# Substitutions in a minibinder against a LacI family regulator from Anaerovibrio

The surface covered by the binder was a stretch of helices, with neighboring loops and strands, that mixed hydrophobic, polar and charged side chains. It belonged to the target, a LacI family DNA-binding transcriptional regulator from Anaerovibrio. All structures and binding effects described here were computed predictions, not measurements.

Target sequence: MYTCERSLFMAVTIRDVAALAGVSPATVSRTCNNNPAISAETREKVWQAIAQLGYQVTSSGSGAADTETGPSGSRNSSGKPQTIGIIMRPQAQKGYDNPFVTRSIRGISQEAMEQNYSTIVVSGETYEQMLEYVKKLTSRQRVQGFVFLYSALEDPLISYMHEKEIPFVVIGKASAYVNDTIYVDNDNLVAGQEAANYLISLGHKRIAFVCDNISQIFAYERHAGFRLSMMQNGLDVPEEYMLYGISMPLDETSALAKLLMGSNRPTALIIVDDTVAMATLQLCHEMGLKLPEDLSIITFNNSIMVKLANPPLTTIDINSRQLGVEAASQLINLIEHPYMTATKIIVPHYLVERKSCQAPKE

Starting binder, 76 residues: MRRLSPSARLFYRMLRSPARRALEVFKTYPPDYTPEKEELMIEFLRELADEYRAVSGDREEAEEIFEAFLKEFRSQ

Here is the predicted structure of the unmutated complex.
Amino acid sequence: MYTCERSLFMAVTIRDVAALAGVSPATVSRTCNNNPAISAETREKVWQAIAQLGYQVTSSGSGAADTETGPSGSRNSSGKPQTIGIIMRPQAQKGYDNPFVTRSIRGISQEAMEQNYSTIVVSGETYEQMLEYVKKLTSRQRVQGFVFLYSALEDPLISYMHEKEIPFVVIGKASAYVNDTIYVDNDNLVAGQEAANYLISLGHKRIAFVCDNISQIFAYERHAGFRLSMMQNGLDVPEEYMLYGISMPLDETSALAKLLMGSNRPTALIIVDDTVAMATLQLCHEMGLKLPEDLSIITFNNSIMVKLANPPLTTIDINSRQLGVEAASQLINLIEHPYMTATKIIVPHYLVERKSCQAPKE
Amino acid sequence: MRRLSPSARLFYRMLRSPARRALEVFKTYPPDYTPEKEELMIEFLRELADEYRAVSGDREEAEEIFEAFLKEFRSQ
């Protein structure tokens, strides 16, 4: 279904206003821009015509310079506000513990600014609070569409937006309405393959996968890519090397600690994200393991944590800023072309080699 | 953290989680303290505050956010 506002309205034009007010279109434009040369009498006639016709006035100051959001946001040539919302994961919702948020938000904001859109951050403690706010923003046409910085199963905000035909784009794989949903993600299966291939190229044969929540689609895909690479290279992955539900904080009782103390210890770990990687480094330090000498580690998300770590961690950079840029670009395109096909955008990732990996001693 | 708008406080709370995790790693992992890693941490805290500025357009609130992060970093 389409947004009814655009398809139901015969657009009132500046020429319609000019005709009703008895002035030129240029005079209407100057009046809307508060040109001081316009007489008070003319100004009043123009504003009366605007009110009678319901013409949406666009403030056309320096559009490129006005992307930092005015009180009501930027407006397009039809007078509608030009604002997109950025949907954050609810604070009470269990989910991602590893925020890539600032780089993605910067990408969204930069792209929106270049397209003359303002941004507003939508957040809250619960889905119910956020849904109530979204309903207010959309019923007043203050926000034209939304970017989700996360993907969750059974998200009531997505259900609401789909039902109401409100434009939205998801960063991460969509789990519902897939054929109708634009999403932007990395190729996480390929990324998992590349992490494994990198360690295999160093000579590792005993490689374990570590994550806290395998139910998340990106974690599942990274794990699947790891498994595919191991299979393609004729390497076994024992069941104890697949640690799907690591609870943090890690200590000597954790499955990871038991694996690392055991007789069949892996020589390398692929760790789902930087948060789990930091907990693993802490555990390794407490156990007296030296990295990379005793154990190689590669992880995902090129955050400040992996740069500050000792050793600094070899990481797959998921290109968080570009995920934001592409999501905003696709959302704005959808807002402006509501019939477009729901595309799926893959943003490249890349390996950042640091100091946490080396050839195994064996 | 005075005079932050309600939207700035909410955004700051959301940025605090990565700032807190970075601070905890720096403090609790056996450090190879160097001036370069201290500079990286300070630059990271500045980057978080600058992201608020980019979204809100409010330079003064962004500076207050940076100062709050820096105070927390120094107290660790």
């Amino acid at each position: 279904m389409y947004t009814c506002e655009r398809s139901l309205f015969m657009a009132v034009t500046i020429r319609d206003v000019a005709a009703l007010a008895g002035v030129s279109p240029a005079t209407v434009s100057r009046t809307c821009n508060n040109n001081p040369a316009i007489s008070a009498e003319t100004r009043e006639k123009v504003w009366q015509a605007i009110a009678q016709l319901g013409y949406q006035v666009t403030s056309s100051g320096s559009g490129a310079a006005d992307t930092e959001t005015g009180p009501s946001g930027s407006r397009n040539s039809s007078g509608k506000p030009q604002t997109i919302g950025i949907i954050m994961r609810p604070q009470a919702q269990k989910g991602y513990d590893n925020p890539f948020v600032t780089r993605s938000i910067r990408g969204i904001s930069q792209e929106a600014m270049e397209q003359n859109y303002s941004t507003i951050v939508v957040s809250g403690e619960t889905y119910e609070q956020m849904l109530e706010y979204v309903k207010k923003l959309t019923s007043r046409q203050r926000v034209q569409g939304f970017v989700f910085l996360y993907s969750a199963l059974e998200d009531p905000l997505i259900s609401y937006m789909h039902e109401k035909e409100i434009p939205f784009v998801v960063i991460g794989k969509a789990s519902a309405y897939v054929n109708d949903t634009i999403y932007v993600d990395n190729d996480n299966l390929v990324a998992g393959q590349e992490a494994a291939n990198y360690l295999i190229s160093l000579g590792h044969k005993r490689i374990a996968f570590v994550c806290d929540n395998i139910s998340q689609i990106f974690a599942y895909e990274r794990h699947a890519g790891f498994r595919l690479s191991m299979m393609q290279n004729g390497l076994d992955v024992p069941e104890e090397y697949m640690l799907y539900g690591i609870s943090m904080p890690l200590d000597e009782t954790s499955a990871l600690a038991k694996l690392l103390m055991g007789s069949n210890r892996p020589t390398a770990l692929i760790i789902v994200d930087d948060t789990v990687a930091m907990a693993t480094l802490q555990l390794c330090h407490e156990m007296g393991l030296k990295l990379p000498e005793d154990l190689s580690i590669i992880t995902f998300n090129n955050s400040i944590m992996v740069k500050l770590a000792n050793p600094p961690l070899t990481t797959i950079d998921i290109n968080s800023r570009q995920l934001g840029v592409e999501a905003a670009s696709q959302l704005i395109n959808l807002i402006e072309h509501p019939y477009m096909t729901a595309t799926k955008i893959i943003v490249p990732h890349y390996l950042v080699e640091r100091k946490s990996c080396q050839a195994p001693k064996e | 953290m005075r005079r932050l708008s309600p939207s700035a406080r909410l955004f700051y709370r959301m940025l605090r989680s990565p700032a807190r995790r970075a601070l905890e790693v720096f403090k609790t992992y056996p450090p190879d303290y160097t001036p370069e890693k201290e500079e990286l941490m300070i630059e990271f805290l500045r980057e978080l505050a600058d992201e608020y500025r980019a979204v809100s357009g409010d330079r003064e609130e962004a500076e207050e956010i940076f100062e709050a992060f820096l105070k927390e970093f120094r107290s660790q």

Each mutant was compared with the parent sequence, meaning the best design up to that point.

## Ser7Asn

Ser7 lay in the binder's first helix and had no assignable contacts, because the starting design could not be placed reliably on the target. The Ser7Asn substitution was predicted to leave affinity about the same. Asn7 found no consistent partner, so exchanging one small polar residue for another apparently supplied no anchor. The parent sequence was kept.

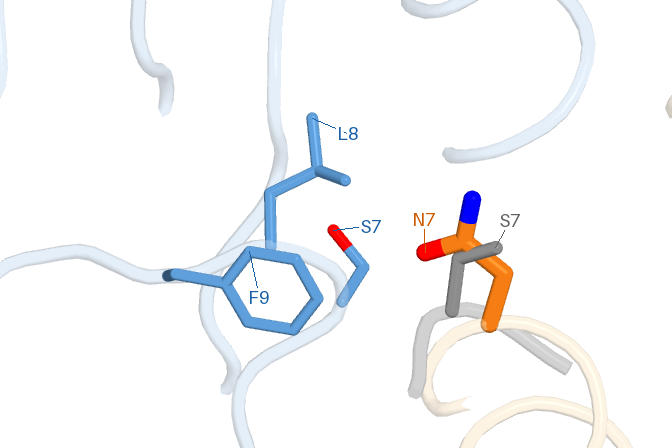
Ser7Asn near target Ser7, Leu8 and Phe9, with the old binder laid onto the new pose, the old side chain gray, the new one orange and target residues blue. The close-ups each come from a single predicted structure, whose polar contacts are dashed; a bond that most other predictions lack is treated as absent in the text.

## Pro18Ile

Pro18, also in the first helix, likewise had no contacts that could be trusted. When binding was modelled for Pro18Ile, the result was a large gain over the parent sequence. Ile18 packed against target Asp97, Asn98, Pro99 and Thr102, where a loop meets a helix. Isoleucine offers a branched hydrophobic surface and restores the backbone NH that proline lacks, so it may have both anchored and steadied the binder helix. This mutant became the parent sequence.

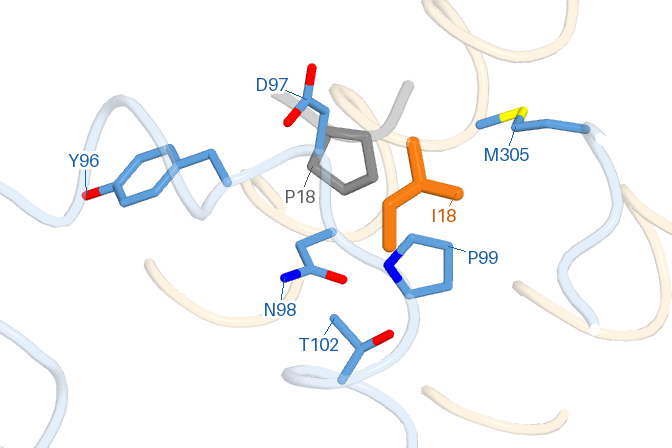
Pro18Ile with target Tyr96, Asp97, Asn98, Pro99, Thr102 and Met305.

## Ala54Val

Ala54, in the binder's second helix, rested against target Arg106. Given Ala54Val, the binder was expected to bind better. Val54 kept that contact and reached target Gln110, probably because its extra methyl groups met the hydrocarbon portions of both long side chains. Binder Asp50 also gained a salt bridge to Arg106, and binder Val55 met target Ile105, while the binder's Tyr29 and Pro30 left target Gln282 and Asn310, respectively. The substitution was carried forward.

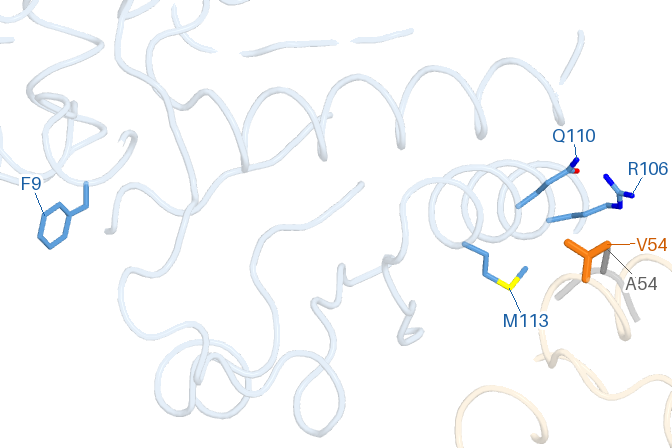
Ala54Val with target Phe9, Arg106, Gln110 and Met113.

## Leu4Met

Leu4 sat in a loop near the binder's N terminus, without a lasting target contact. Leu4Met had little effect on computed affinity. Met4 was equally unengaged, which suggested that the position lay outside the interface, and Leu4 stayed.

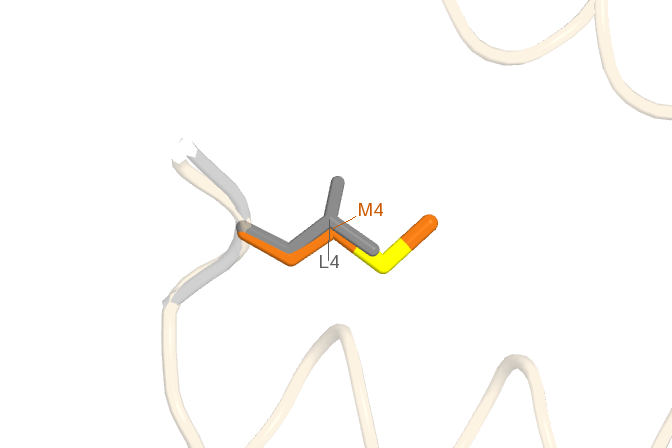
Leu4Met, with no target residue near enough to be drawn.

## Ala22Leu

Ala22, in the binder's first helix, packed against target Ile304 and Met305. Modelled binding for Ala22Leu showed a large loss relative to the parent sequence. Leu22 touched only Ile304. Binder Leu40 lost target Ile304 and Lys307, and binder Ser7 lost target Val121, although binder Arg21 gained a salt bridge to target Asp97 and Tyr29 regained Gln282. Leucine was probably too bulky for a place where alanine let the surfaces sit close. Ala22 was retained.

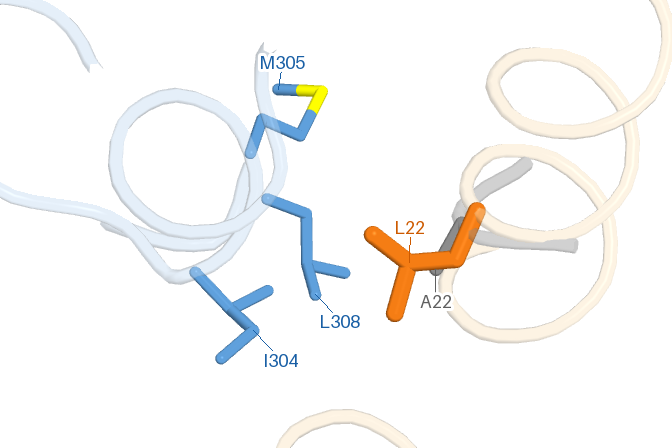
Ala22Leu with target Ile304, Met305 and Leu308, the old binder laid onto the new pose.

## Tyr29Arg

Tyr29, in the loop following the binder's first helix, lay against target Met278. With Tyr29Arg, the binder was predicted to bind about as well as before. Arg29 only grazed target His285. Elsewhere, binder Val54 picked up target Ser109 and binder Arg13 lost target Tyr96. The aromatic contact with Met278 seemed dispensable, and the parent sequence stood.

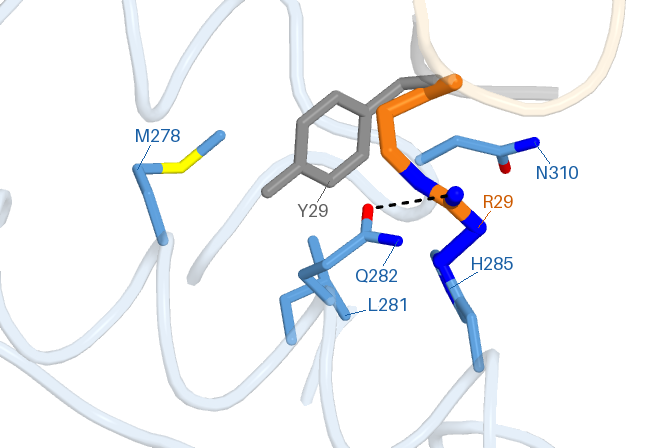
Tyr29Arg with target Met278, Leu281, Gln282, His285 and Asn310.

## Leu15Met

Leu15, in the binder's first helix, packed against target Thr102. The Leu15Met substitution lowered predicted affinity. Met15 held no steady contact, and binder Met14 and Val55 both lost target Ile105, though binder Pro30 gained target His285. The flexible, unbranched methionine may have supported this patch less well than leucine. It was not adopted.

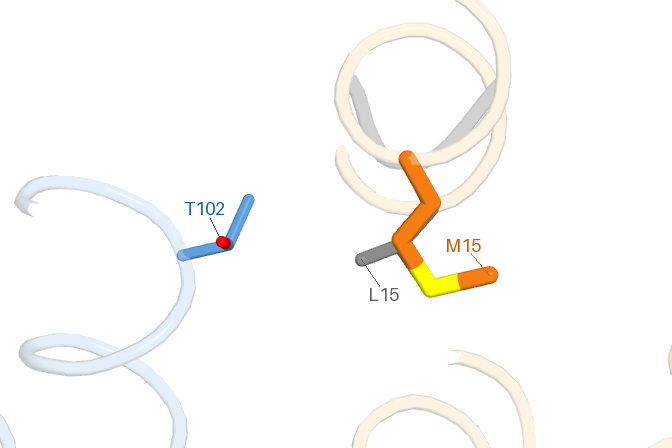
Leu15Met with target Thr102.

## Leu15Ile

The next mutant exchanged the same leucine, with its Thr102 contact, for its isomer. Computed binding for Leu15Ile was roughly on a par with the parent sequence. Ile15 only brushed Thr102 and binder Met14 lost target Ile105, while binder Tyr29 and Val54 gained target Gln282 and Ser109, respectively. A branched aliphatic residue of the same size appeared to be an adequate replacement, but Leu15 remained.

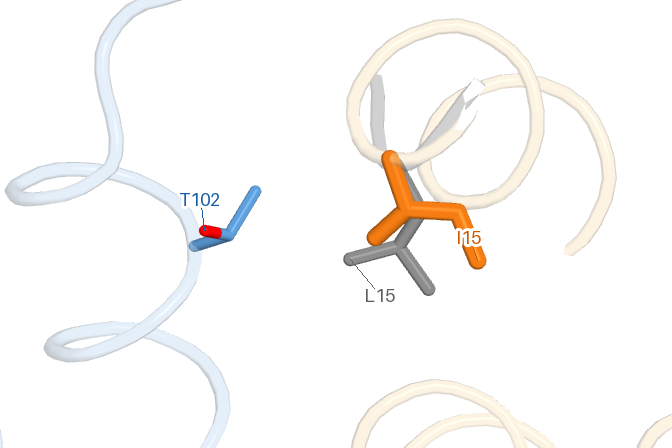
Leu15Ile with target Thr102.

## Ser17Ala

Ser17, in the binder's first helix, sat against target Tyr96 and Asp97. Given Ser17Ala, the binder was expected to bind much as it had. Ala17 kept both contacts, which suggested that the hydroxyl contributed little and that either small side chain fitted. The parent sequence was unchanged.

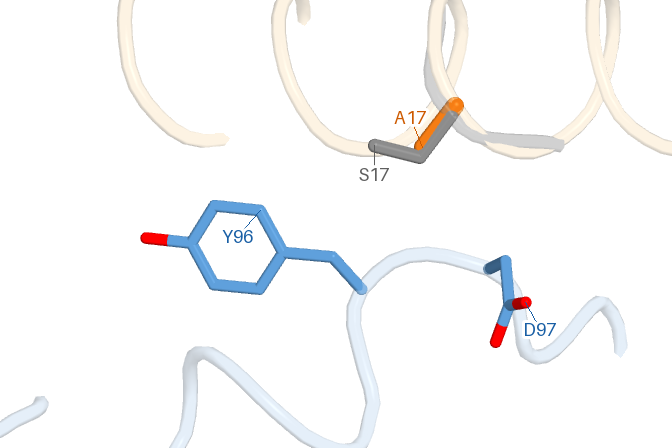
Ser17Ala with target Tyr96 and Asp97.

## Tyr29Val

This mutant returned to binder Tyr29, the loop residue resting on target Met278. Tyr29Val largely preserved predicted affinity. Val29 packed against target Asn310 instead. With aromatic, charged and small aliphatic residues all faring alike, this position appeared to be a tolerant edge of the interface. Tyr29 was kept.

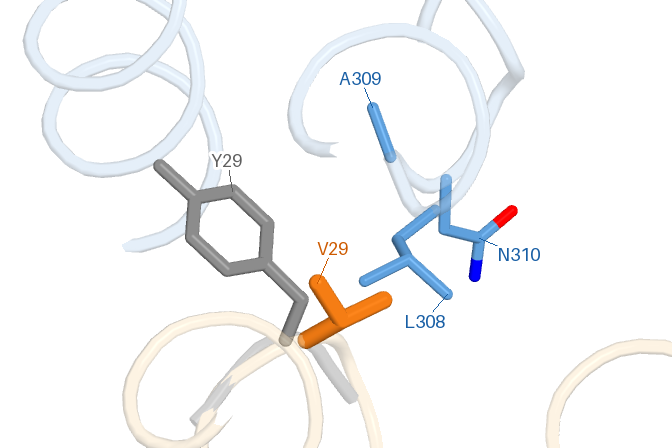
Tyr29Val with target Leu308, Ala309 and Asn310, the old binder laid onto the new pose.

## Glu51Ala

Glu51, in the binder's second helix, packed against target Arg106. Modelling of Glu51Ala gave a loss in binding relative to the parent sequence. The pose shifted, and Ala51 lay against target Thr102. Binder Ser7 and Leu10 both left target Val121, and Leu10 also left Tyr96. Ser7 instead hydrogen-bonded to the backbone of target Ser123, and Leu10 to target Gln91. Removing an acidic group beside an arginine plausibly loosened the binder's register. The substitution was dropped.

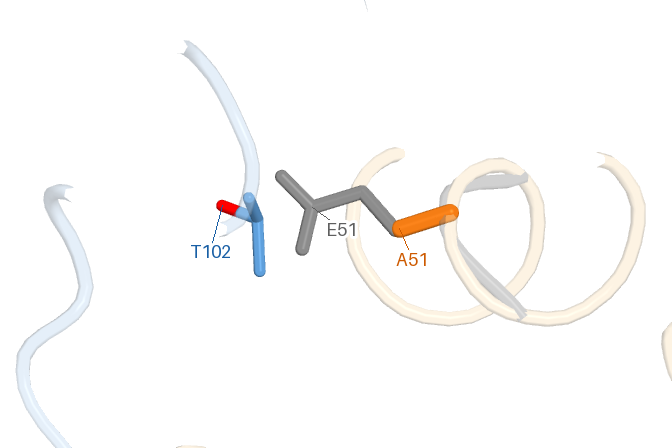
Glu51Ala with target Thr102, the old binder laid onto the new pose.

## Glu51Asp

Binder Glu51, the neighbor of target Arg106, was next shortened by one methylene group. With Glu51Asp, the binder was predicted to bind better. Asp51 still packed against Arg106 and now formed salt bridges with both it and target Arg103, while binder Glu47 also came to rest on Arg103. The shorter side chain probably placed its carboxylate better for the two arginines. Together with the alanine mutant, this suggested that both charge and reach mattered. This mutant became the parent sequence.

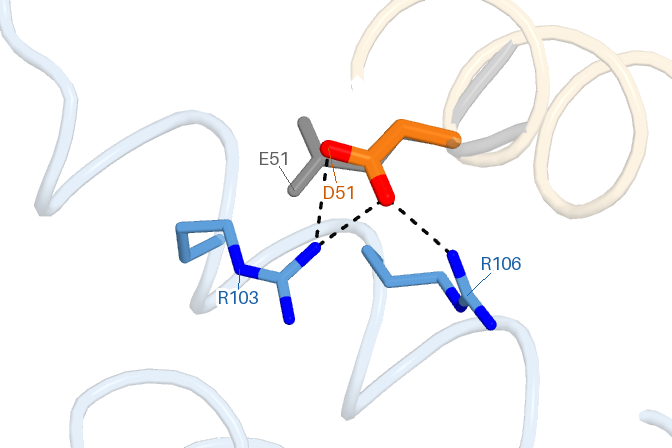
Glu51Asp with target Arg103 and Arg106, the old binder laid onto the new pose.

## Leu40His

Leu40, in the binder's second helix, packed against target Lys307 and Leu308. The Leu40His substitution weakened computed affinity. His40 kept Lys307 but lost Leu308, probably because a flat, polar ring was a poorer partner for that aliphatic side chain. Leu40 was retained.

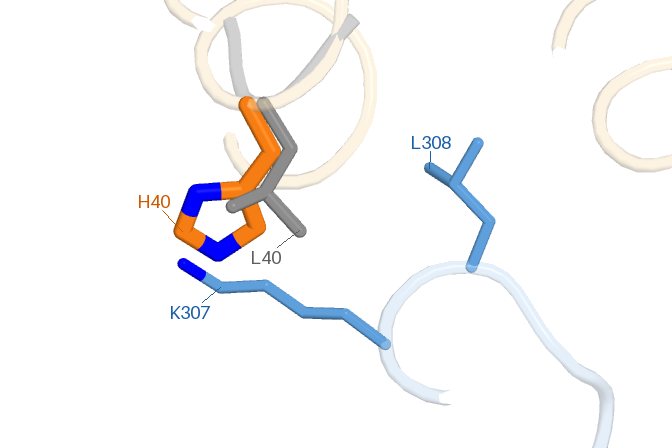
Leu40His with target Lys307 and Leu308.

## Leu15Phe

Here an aromatic residue replaced binder Leu15, which lay on target Thr102. Predicted binding for Leu15Phe fell far below that of the parent sequence. Phe15 still touched Thr102, but the pose moved, suggesting that the ring could not fit without displacing the binder. The parent sequence stood.

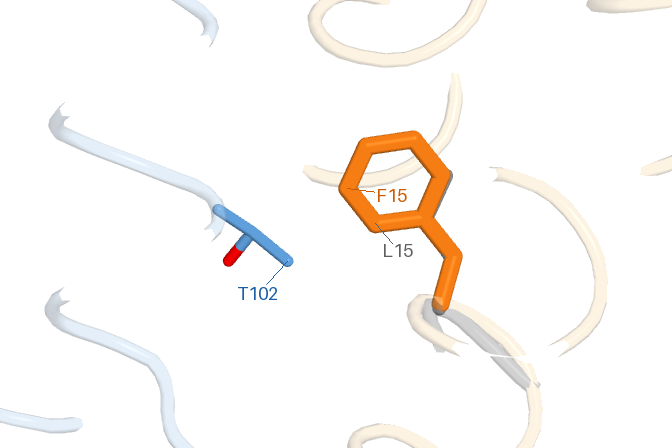
Leu15Phe with target Thr102, the old binder laid onto the new pose.

## Leu15Asn

The same leucine beside target Thr102 was then replaced by a polar residue of similar shape. Given Leu15Asn, the binder was expected to bind far worse. Asn15 made only marginal contact with Thr102, binder Ile18 lost target Asn98, and binder Val55 lost target Ile105. Since isoleucine was tolerated despite an equally faint contact, position 15 probably also supported the surrounding packing, for which it needed a medium-sized, branched hydrophobe. Leu15 stayed.

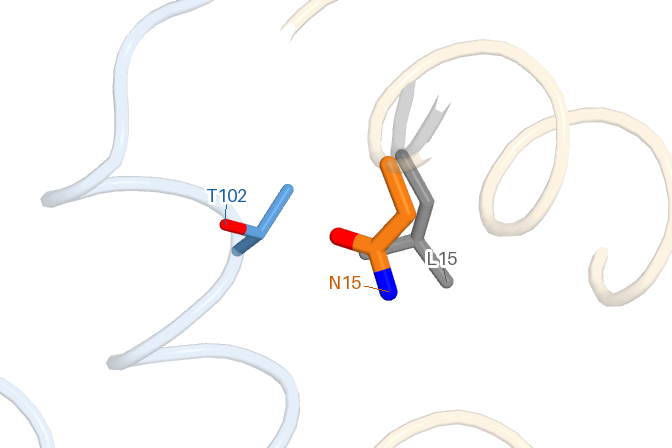
Leu15Asn with target Thr102.

## The final sequence

The best design overall was Pro18Ile + Glu51Asp + Ala54Val. It had a confidently modelled interface and was predicted to bind far better than the starting design.

Final binder: MRRLSPSARLFYRMLRSIARRALEVFKTYPPDYTPEKEELMIEFLRELADDYRVVSGDREEAEEIFEAFLKEFRSQ

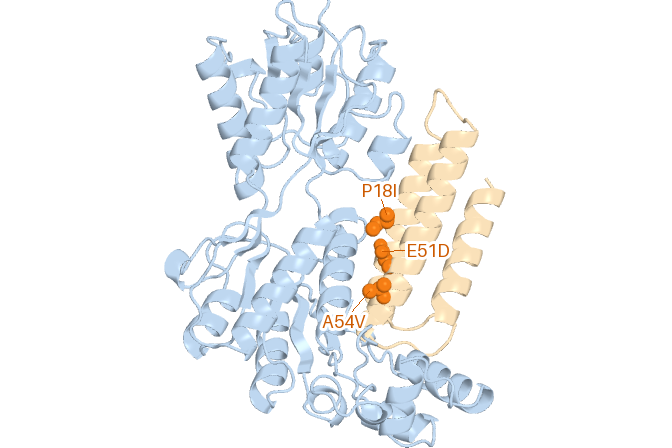
The whole final complex, with the target pale blue, the binder pale orange and the side chains that differ from the start shown as orange spheres.

## What the predictions favored against this target

Along the binder's first helix, the predictions favored hydrophobic packing around target Thr102. Isoleucine at binder position 18, against Thr102 and the Asp97 to Pro99 loop, gave the largest predicted gain, and position 15 needed leucine or isoleucine. Binder Leu10, Phe11 and Met14 extended this patch toward target Tyr96 and Ile105, though they were never varied.

At target Arg103 and Arg106, the predictions favored acidic partners, with aspartate the best residue tried at binder position 51 and valine better than alanine at 54. Binder Glu47 and Asp50 added salt bridges, while binder Arg53 left an untested like charge near Arg106. Over target Ile304, Met305, Lys307 and Leu308, the preference was for a small residue at binder position 22 and an aliphatic one at 40.

Binder positions 4, 17 and 29 tolerated the substitutions tried, and position 7 was tested only before a reliable pose existed. The predictions argued against proline at 18, added bulk at 22, histidine at 40, removal of the acid at 51, and methionine, phenylalanine or asparagine at 15.